# Antibody Fv designs against a DUF4878 lipoprotein

The target is a DUF4878 domain-containing lipoprotein from Arcobacteraceae.

Target sequence: MKTTIKVSILALSSAILFTACGGESPKDATEKFYNSLKNGDVATFKKYSTDSTQRLMGLTFTMGCFDKDLKQENELSACMKTIFKDLNSFKVVDVKENSKVNATVIVEEKTKDNVKNNILELEKLEDQWKVSINK

Starting Fv, numbered sequentially along each chain: VH: EVQLVESGGGLVQPGGSLRLSCAASGFTYGVLFLHWVRQAPGKGLEWVARIYEPEGTTRYADSVKGRFTISADTSKNTAYLQMNSLRAEDTAVYYCARTYSTPNQISRYLAYWGQGTLVTVSS VL: DIQMTQSPSSLSASVGDRVTITCRASQDVSLLELKMLAWYQQKPGKAPKLLIYWADTLQSGVPSRFSGSGSGTDFTLTISSLQPEDFATYYCQQQFSIPLTFGQGTKVEIK

All structures and binding effects below are computed estimates, not measurements.

## 1. Heavy Glu55Ile and Arg59Ile, light Leu32Trp

Predicted binding of this variant shows a large loss relative to the parent, here the starting Fv. Light Leu32 of the parent nestles among target Phe45, Lys46, Gln54, Phe61 and Leu76, where tryptophan may be too bulky. Heavy Glu55 and Arg59 lie near target Asp67. The variant has no reliable placement, so any benefit from removing the repulsive Glu55 is hidden.

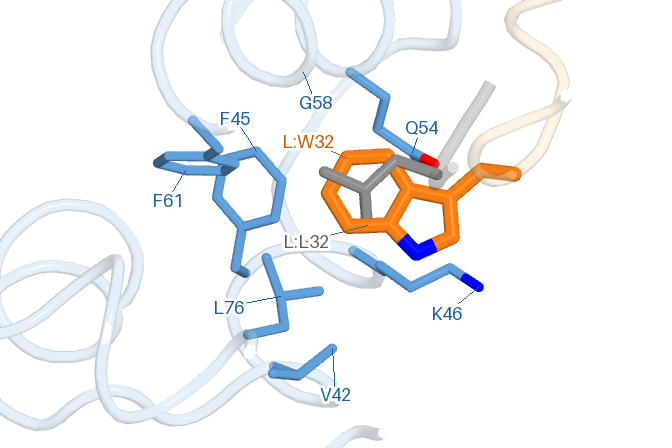
Light Leu32Trp near target Phe45, Gln54, Phe61 and Leu76, with the old side chain gray, the new one orange and target residues blue. These views use one predicted model apiece and draw its polar contacts as dashes; the description keeps to bonds found in a majority of the models.

## 2. Heavy Thr57Ser and Ile106Thr, light Glu33Lys

Predicted affinity following these mutations turns out higher. Light Glu33 faces the like charge of target Asp51; lysine forms a salt bridge there while still resting against Gln54 and Arg55. Heavy Ser57 turns a faint contact with target Asp67 into a hydrogen bond, and heavy Thr106 only grazes target Met63. The charge reversal is a plausible contributor, though it is not isolated. This design becomes the parent.

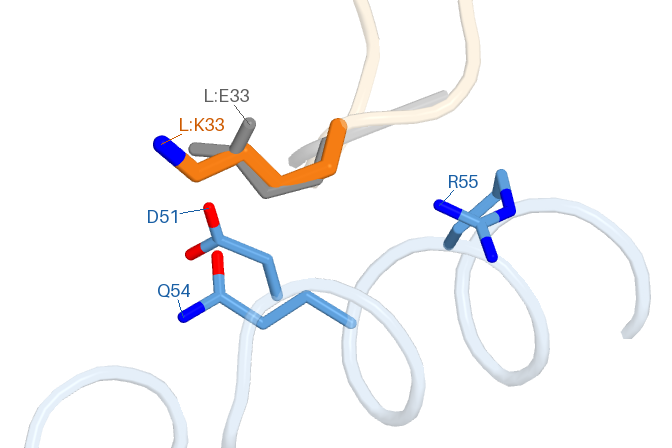
Light Glu33Lys with target Asp51, Gln54 and Arg55.

## 3. Heavy Arg50Asn, light Leu32Lys

This pair is flagged for a possible large affinity loss. Asparagine cannot replace the salt bridge from heavy Arg50 to target Asp67, and lysine brings a charge to the largely hydrophobic site of light Leu32. Either could explain why the modelled complex becomes uncertain. The parent is kept.

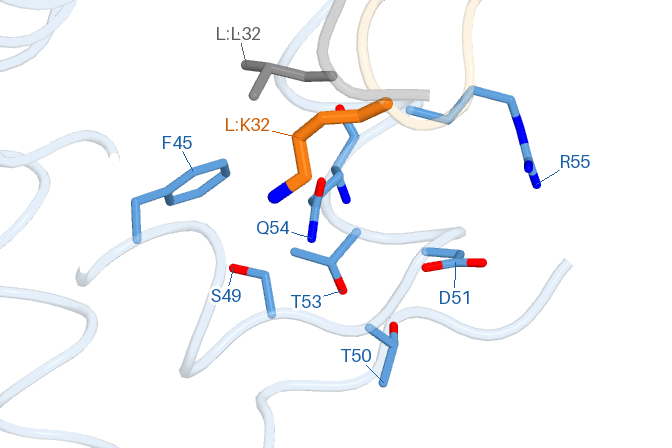
Light Leu32Lys, overlaid on the parent's pose, near target Phe45, Asp51, Gln54 and Arg55.

## 4. Heavy Arg59Ile, light Phe96Trp

Relative to the parent, these mutations make the predicted interaction much weaker. Heavy Arg59 now forms a salt bridge with target Asp67, whereas isoleucine makes no lasting contact. The bonds from heavy Arg50 and Ser57 to Asp67 also disappear. Light Trp96 lies against target Lys71 as phenylalanine does, so the disrupted Asp67 network is the likelier cause. Neither mutation is retained.

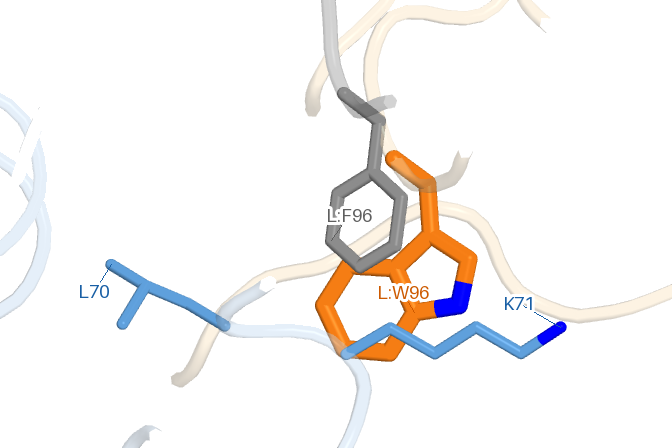
Light Phe96Trp beside target Leu70 and Lys71.

## 5. Heavy Phe33Val and Asn104Tyr, light Lys33Ser

Computed binding of this variant falls far below the parent's. Valine removes the heavy Phe33 ring that meets target Phe66, and serine gives up the light Lys33 salt bridge to target Asp51. Heavy Asn104 only brushes target Met63, and tyrosine's effect there is unknown because the variant cannot be placed with confidence. The parent stands.

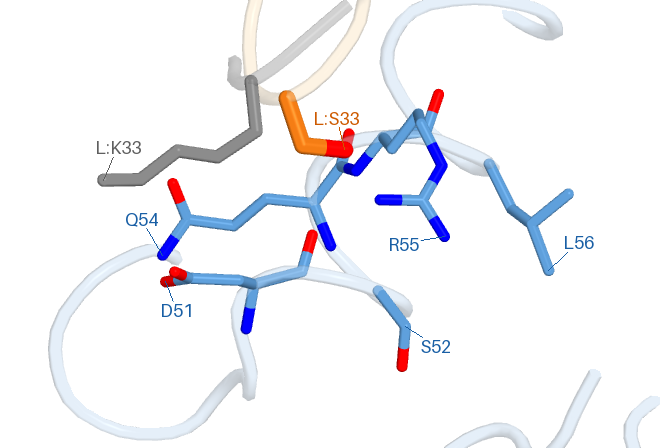
Light Lys33Ser, overlaid on the parent's pose, near target Asp51, Gln54 and Arg55.

## 6. Heavy Arg50Glu and Ser57Gly

Expected affinity following these mutations is much lower. Both original residues bond to target Asp67. Glutamate swaps attraction for probable repulsion, and glycine removes the hydrogen-bonding hydroxyl. No dependable complex emerges, and the parent is unchanged.

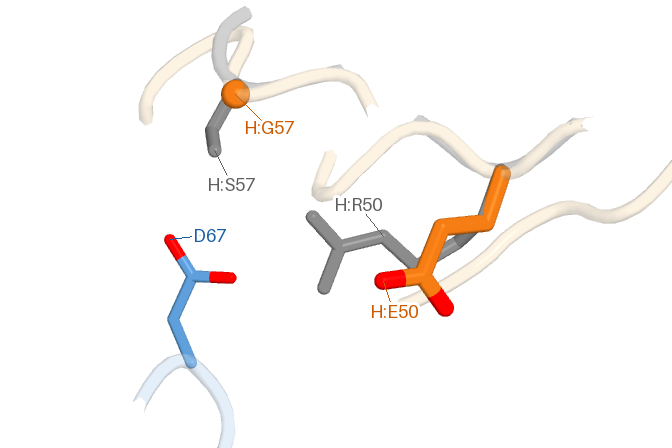
Heavy Arg50Glu and Ser57Gly, overlaid on the parent's pose, with target Asp67.

## 7. Light Leu31Trp and Leu32Pro

These mutations are flagged for a possible steep drop in affinity. In the parent, light Leu31 rests on target Leu70, and light Leu32 adds a backbone hydrogen bond with target Arg55 to its side-chain packing. Proline may distort this CDR-L1 segment and tryptophan may crowd it, although the variant's placement is too uncertain to tell. Both leucines stay.

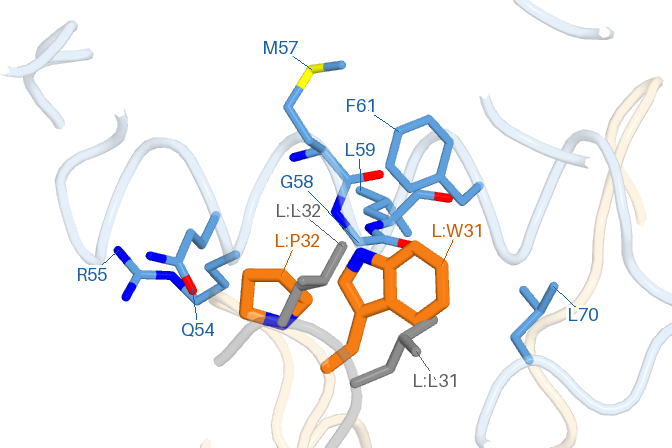
Light Leu32Pro and Leu31Trp, overlaid on the parent's pose, near target Arg55, Gly58, Phe61 and Leu70.

## 8. Heavy Glu53Ala and Thr99Phe

Relative to the parent, this pair makes the modelled interaction stronger. Neither position has a persistent target contact before or after, but the Fv shifts on the target. Heavy Arg50 gains packing with target Phe66, heavy Arg59 gains packing with target Asp67, and light Asp28 forms a salt bridge with target Lys71. Heavy Gln105 leaves target Met63, and heavy Arg108 loses its hydrogen bond to the Phe66 backbone. The effect appears indirect, perhaps through loop shape, and cannot be assigned to either mutation. This design becomes the parent.

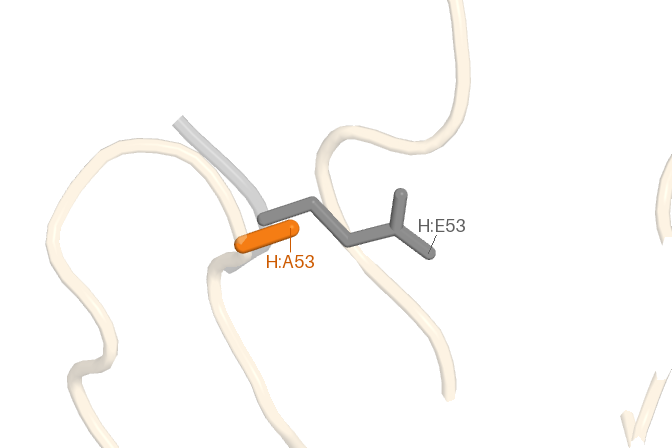
Heavy Glu53Ala, with the old binder overlaid on the new pose and no target residue close enough to draw.

## 9. Heavy Phe33Ala and Ser57Pro

Predicted binding of this variant shows a large loss against the new parent. Heavy Phe33 spans target Met63 and Phe66, and alanine reaches neither. Heavy Pro57 sits against target Asp67, which serine only skims. However, heavy Arg50 and Arg59 lose their packing with that target loop, and light Ser30 loses its backbone hydrogen bond to target Lys71. The missing ring may loosen the whole patch. The parent is kept.

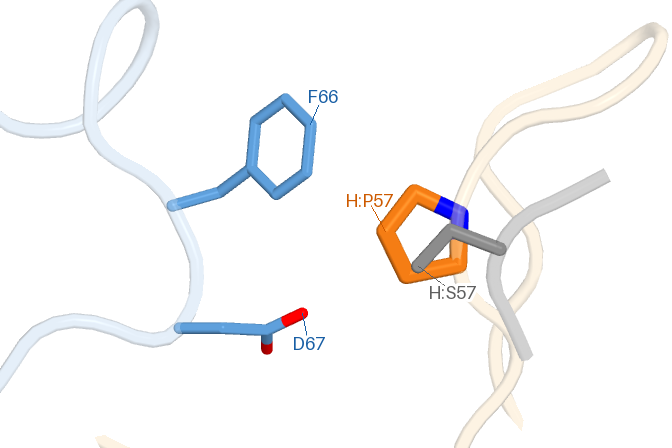
Heavy Ser57Pro beside target Phe66 and Asp67.

## 10. Heavy Phe33Tyr and Tyr52Lys, light Leu31Gln

Computed affinity following these mutations turns out far lower. Heavy Phe33 and Tyr52 both contact target Phe66, while light Leu31 covers target Gly58 and Leu70. Each mutation adds polarity or charge at a nonpolar contact, which is probably unfavorable, but the variant has no trustworthy placement to confirm this. None is carried forward.

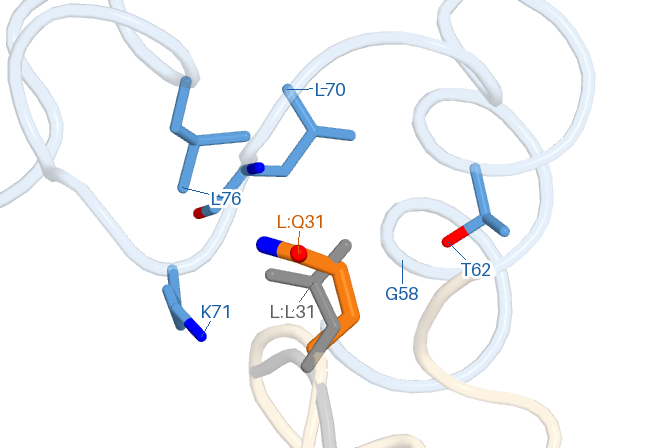
Light Leu31Gln near target Gly58, Thr62 and Leu70.

## 11. Heavy Arg59Asn, light Asp28Asn

This pair is flagged for a possible affinity loss. The neutral asparagines give up the salt bridges from heavy Arg59 to target Asp67 and from light Asp28 to target Lys71, and neither stays in contact. The heavy Arg50 salt bridge and light Ser30 hydrogen bond also go, suggesting that charge pairing steadies this target loop. The parent stands.

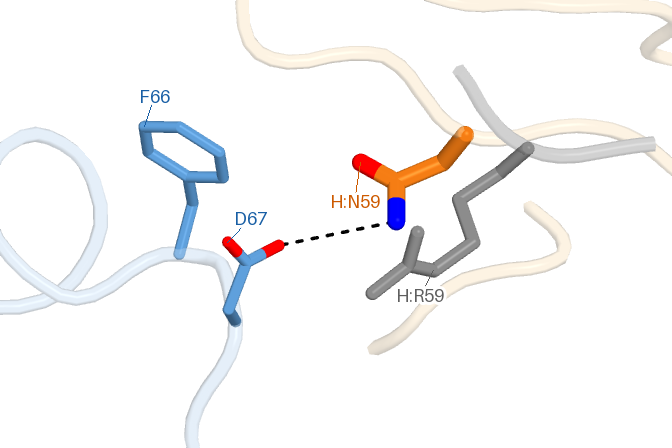
Heavy Arg59Asn beside target Phe66 and Asp67.

## 12. Heavy Phe33Trp and Ser101Ile

Relative to the parent, these mutations make the expected interaction much weaker. Heavy Trp33 keeps target Phe66 but loses Met63, while heavy Ile101 contacts target Leu59 and Met63 as serine does. The Fv moves, separating heavy Arg50 from Phe66 and breaking the bonds from light Asp28 and Ser30 to target Lys71. Added bulk at either position may force that movement. Neither mutation is retained.

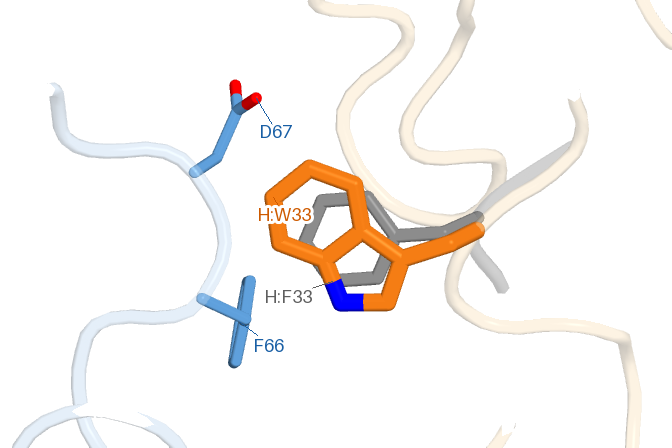
Heavy Phe33Trp near target Phe66 and Asp67, with the old binder overlaid on the new pose.

## 13. Heavy Ser57Met, light Leu32Tyr and Phe96Glu

Modelled binding of this variant falls far short of the parent's. Tyrosine may overfill the light Leu32 site by target Phe45 and Phe61. Glutamate could pair with target Lys71 but sacrifices the light Phe96 ring lying against it, and methionine enlarges heavy Ser57 at the edge of target Phe66 and Asp67. Without a reliable complex, these effects cannot be separated. The parent is unchanged.

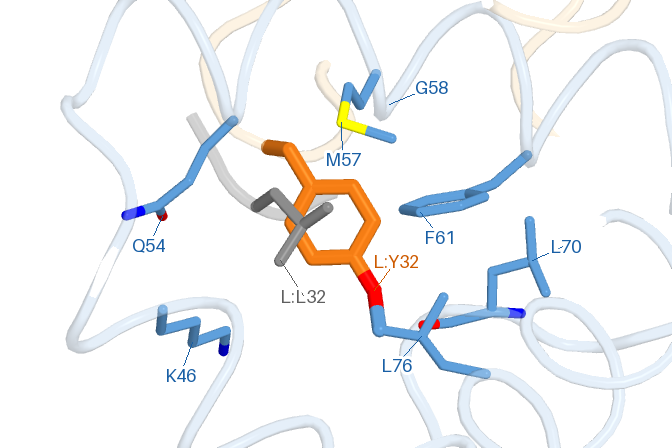
Light Leu32Tyr near target Lys46, Gln54, Phe61 and Leu76.

## 14. Heavy Arg59Lys, light Trp54Phe and Phe96Leu

Predicted affinity following these conservative mutations is much lower. Heavy Lys59 still touches target Asp67 but forms no salt bridge, so positive charge alone seems insufficient. Light Trp54 covers target Arg55 and Leu59, whereas the smaller phenylalanine only grazes Leu59. Light Leu96 scarcely reaches target Lys71, and the Fv shifts. The parent is kept.

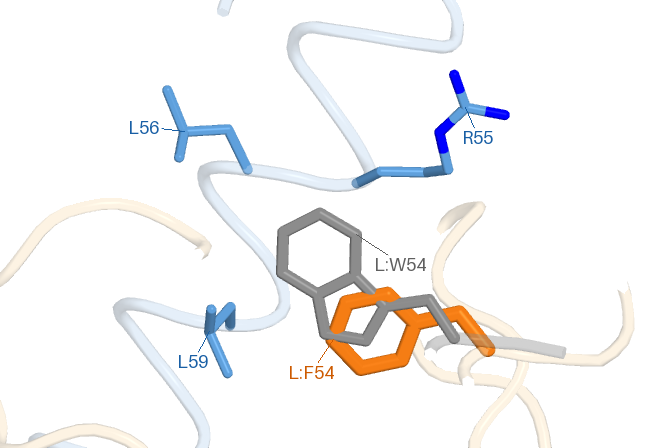
Light Trp54Phe with target Arg55, Leu56 and Leu59.

## 15. Heavy Ser101Asp and Pro103Glu, light Lys33Tyr

This set is flagged for a possible large affinity loss. Heavy Ser101 contacts target Leu59 and Met63, and heavy Pro103 brushes Leu59. Both acidic replacements lose contact, plausibly because this helical surface is hydrophobic. Light Tyr33 still meets target Asp51 and Gln54 but loses the salt bridge and the Arg55 contact. Heavy Arg59 also loses packing with target Asp67. New contacts from heavy Tyr100 and Ser57 apparently do not compensate, and the parent stands.

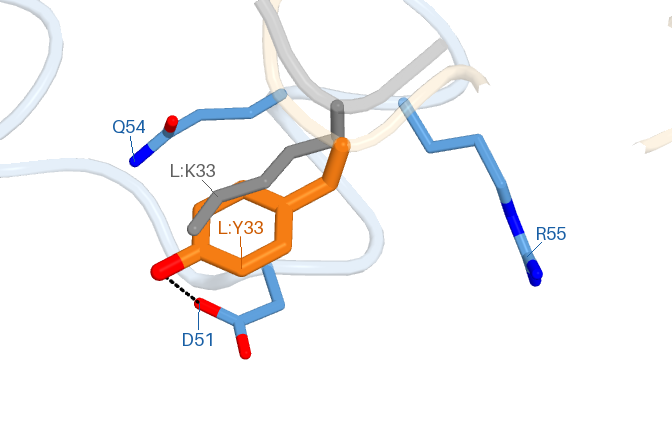
Light Lys33Tyr with target Asp51, Gln54 and Arg55.

## Final design

The best is design 8, which carries heavy Glu53Ala, Thr57Ser, Thr99Phe and Ile106Thr, and light Glu33Lys. It is predicted to bind far better than the starting Fv, with moderate confidence in the interface.

Final sequence: VH: EVQLVESGGGLVQPGGSLRLSCAASGFTYGVLFLHWVRQAPGKGLEWVARIYAPEGSTRYADSVKGRFTISADTSKNTAYLQMNSLRAEDTAVYYCARFYSTPNQTSRYLAYWGQGTLVTVSS VL: DIQMTQSPSSLSASVGDRVTITCRASQDVSLLKLKMLAWYQQKPGKAPKLLIYWADTLQSGVPSRFSGSGSGTDFTLTISSLQPEDFATYYCQQQFSIPLTFGQGTKVEIK

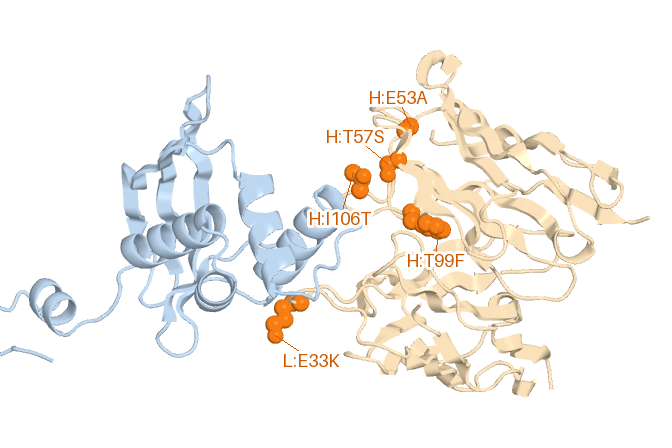
The final complex, with the target pale blue, the binder pale orange and side chains that differ from the start as orange spheres.

## What the predictions favor

Every design combines mutations, so preferences at single positions are inferences. On the target's helical surface, the predictions favor hydrophobic packing from light Leu31, Leu32, Leu34, Met36 and Trp54, with a small, neutral residue at heavy 101. Light Lys33 complements target Asp51.

At the target loop, they favor heavy Phe33 and Tyr52 against Phe66, heavy Arg50 and Arg59 paired with Asp67, and light Asp28 and Phe96 at Lys71. Heavy Ala53 and Phe99, taken together, appear to help without touching the target.

The predictions argue against resizing heavy Phe33, putting aromatics, lysine or proline at light 32, replacing either Asp67-binding arginine, and placing acidic residues opposite target Asp51, Leu59 or Met63.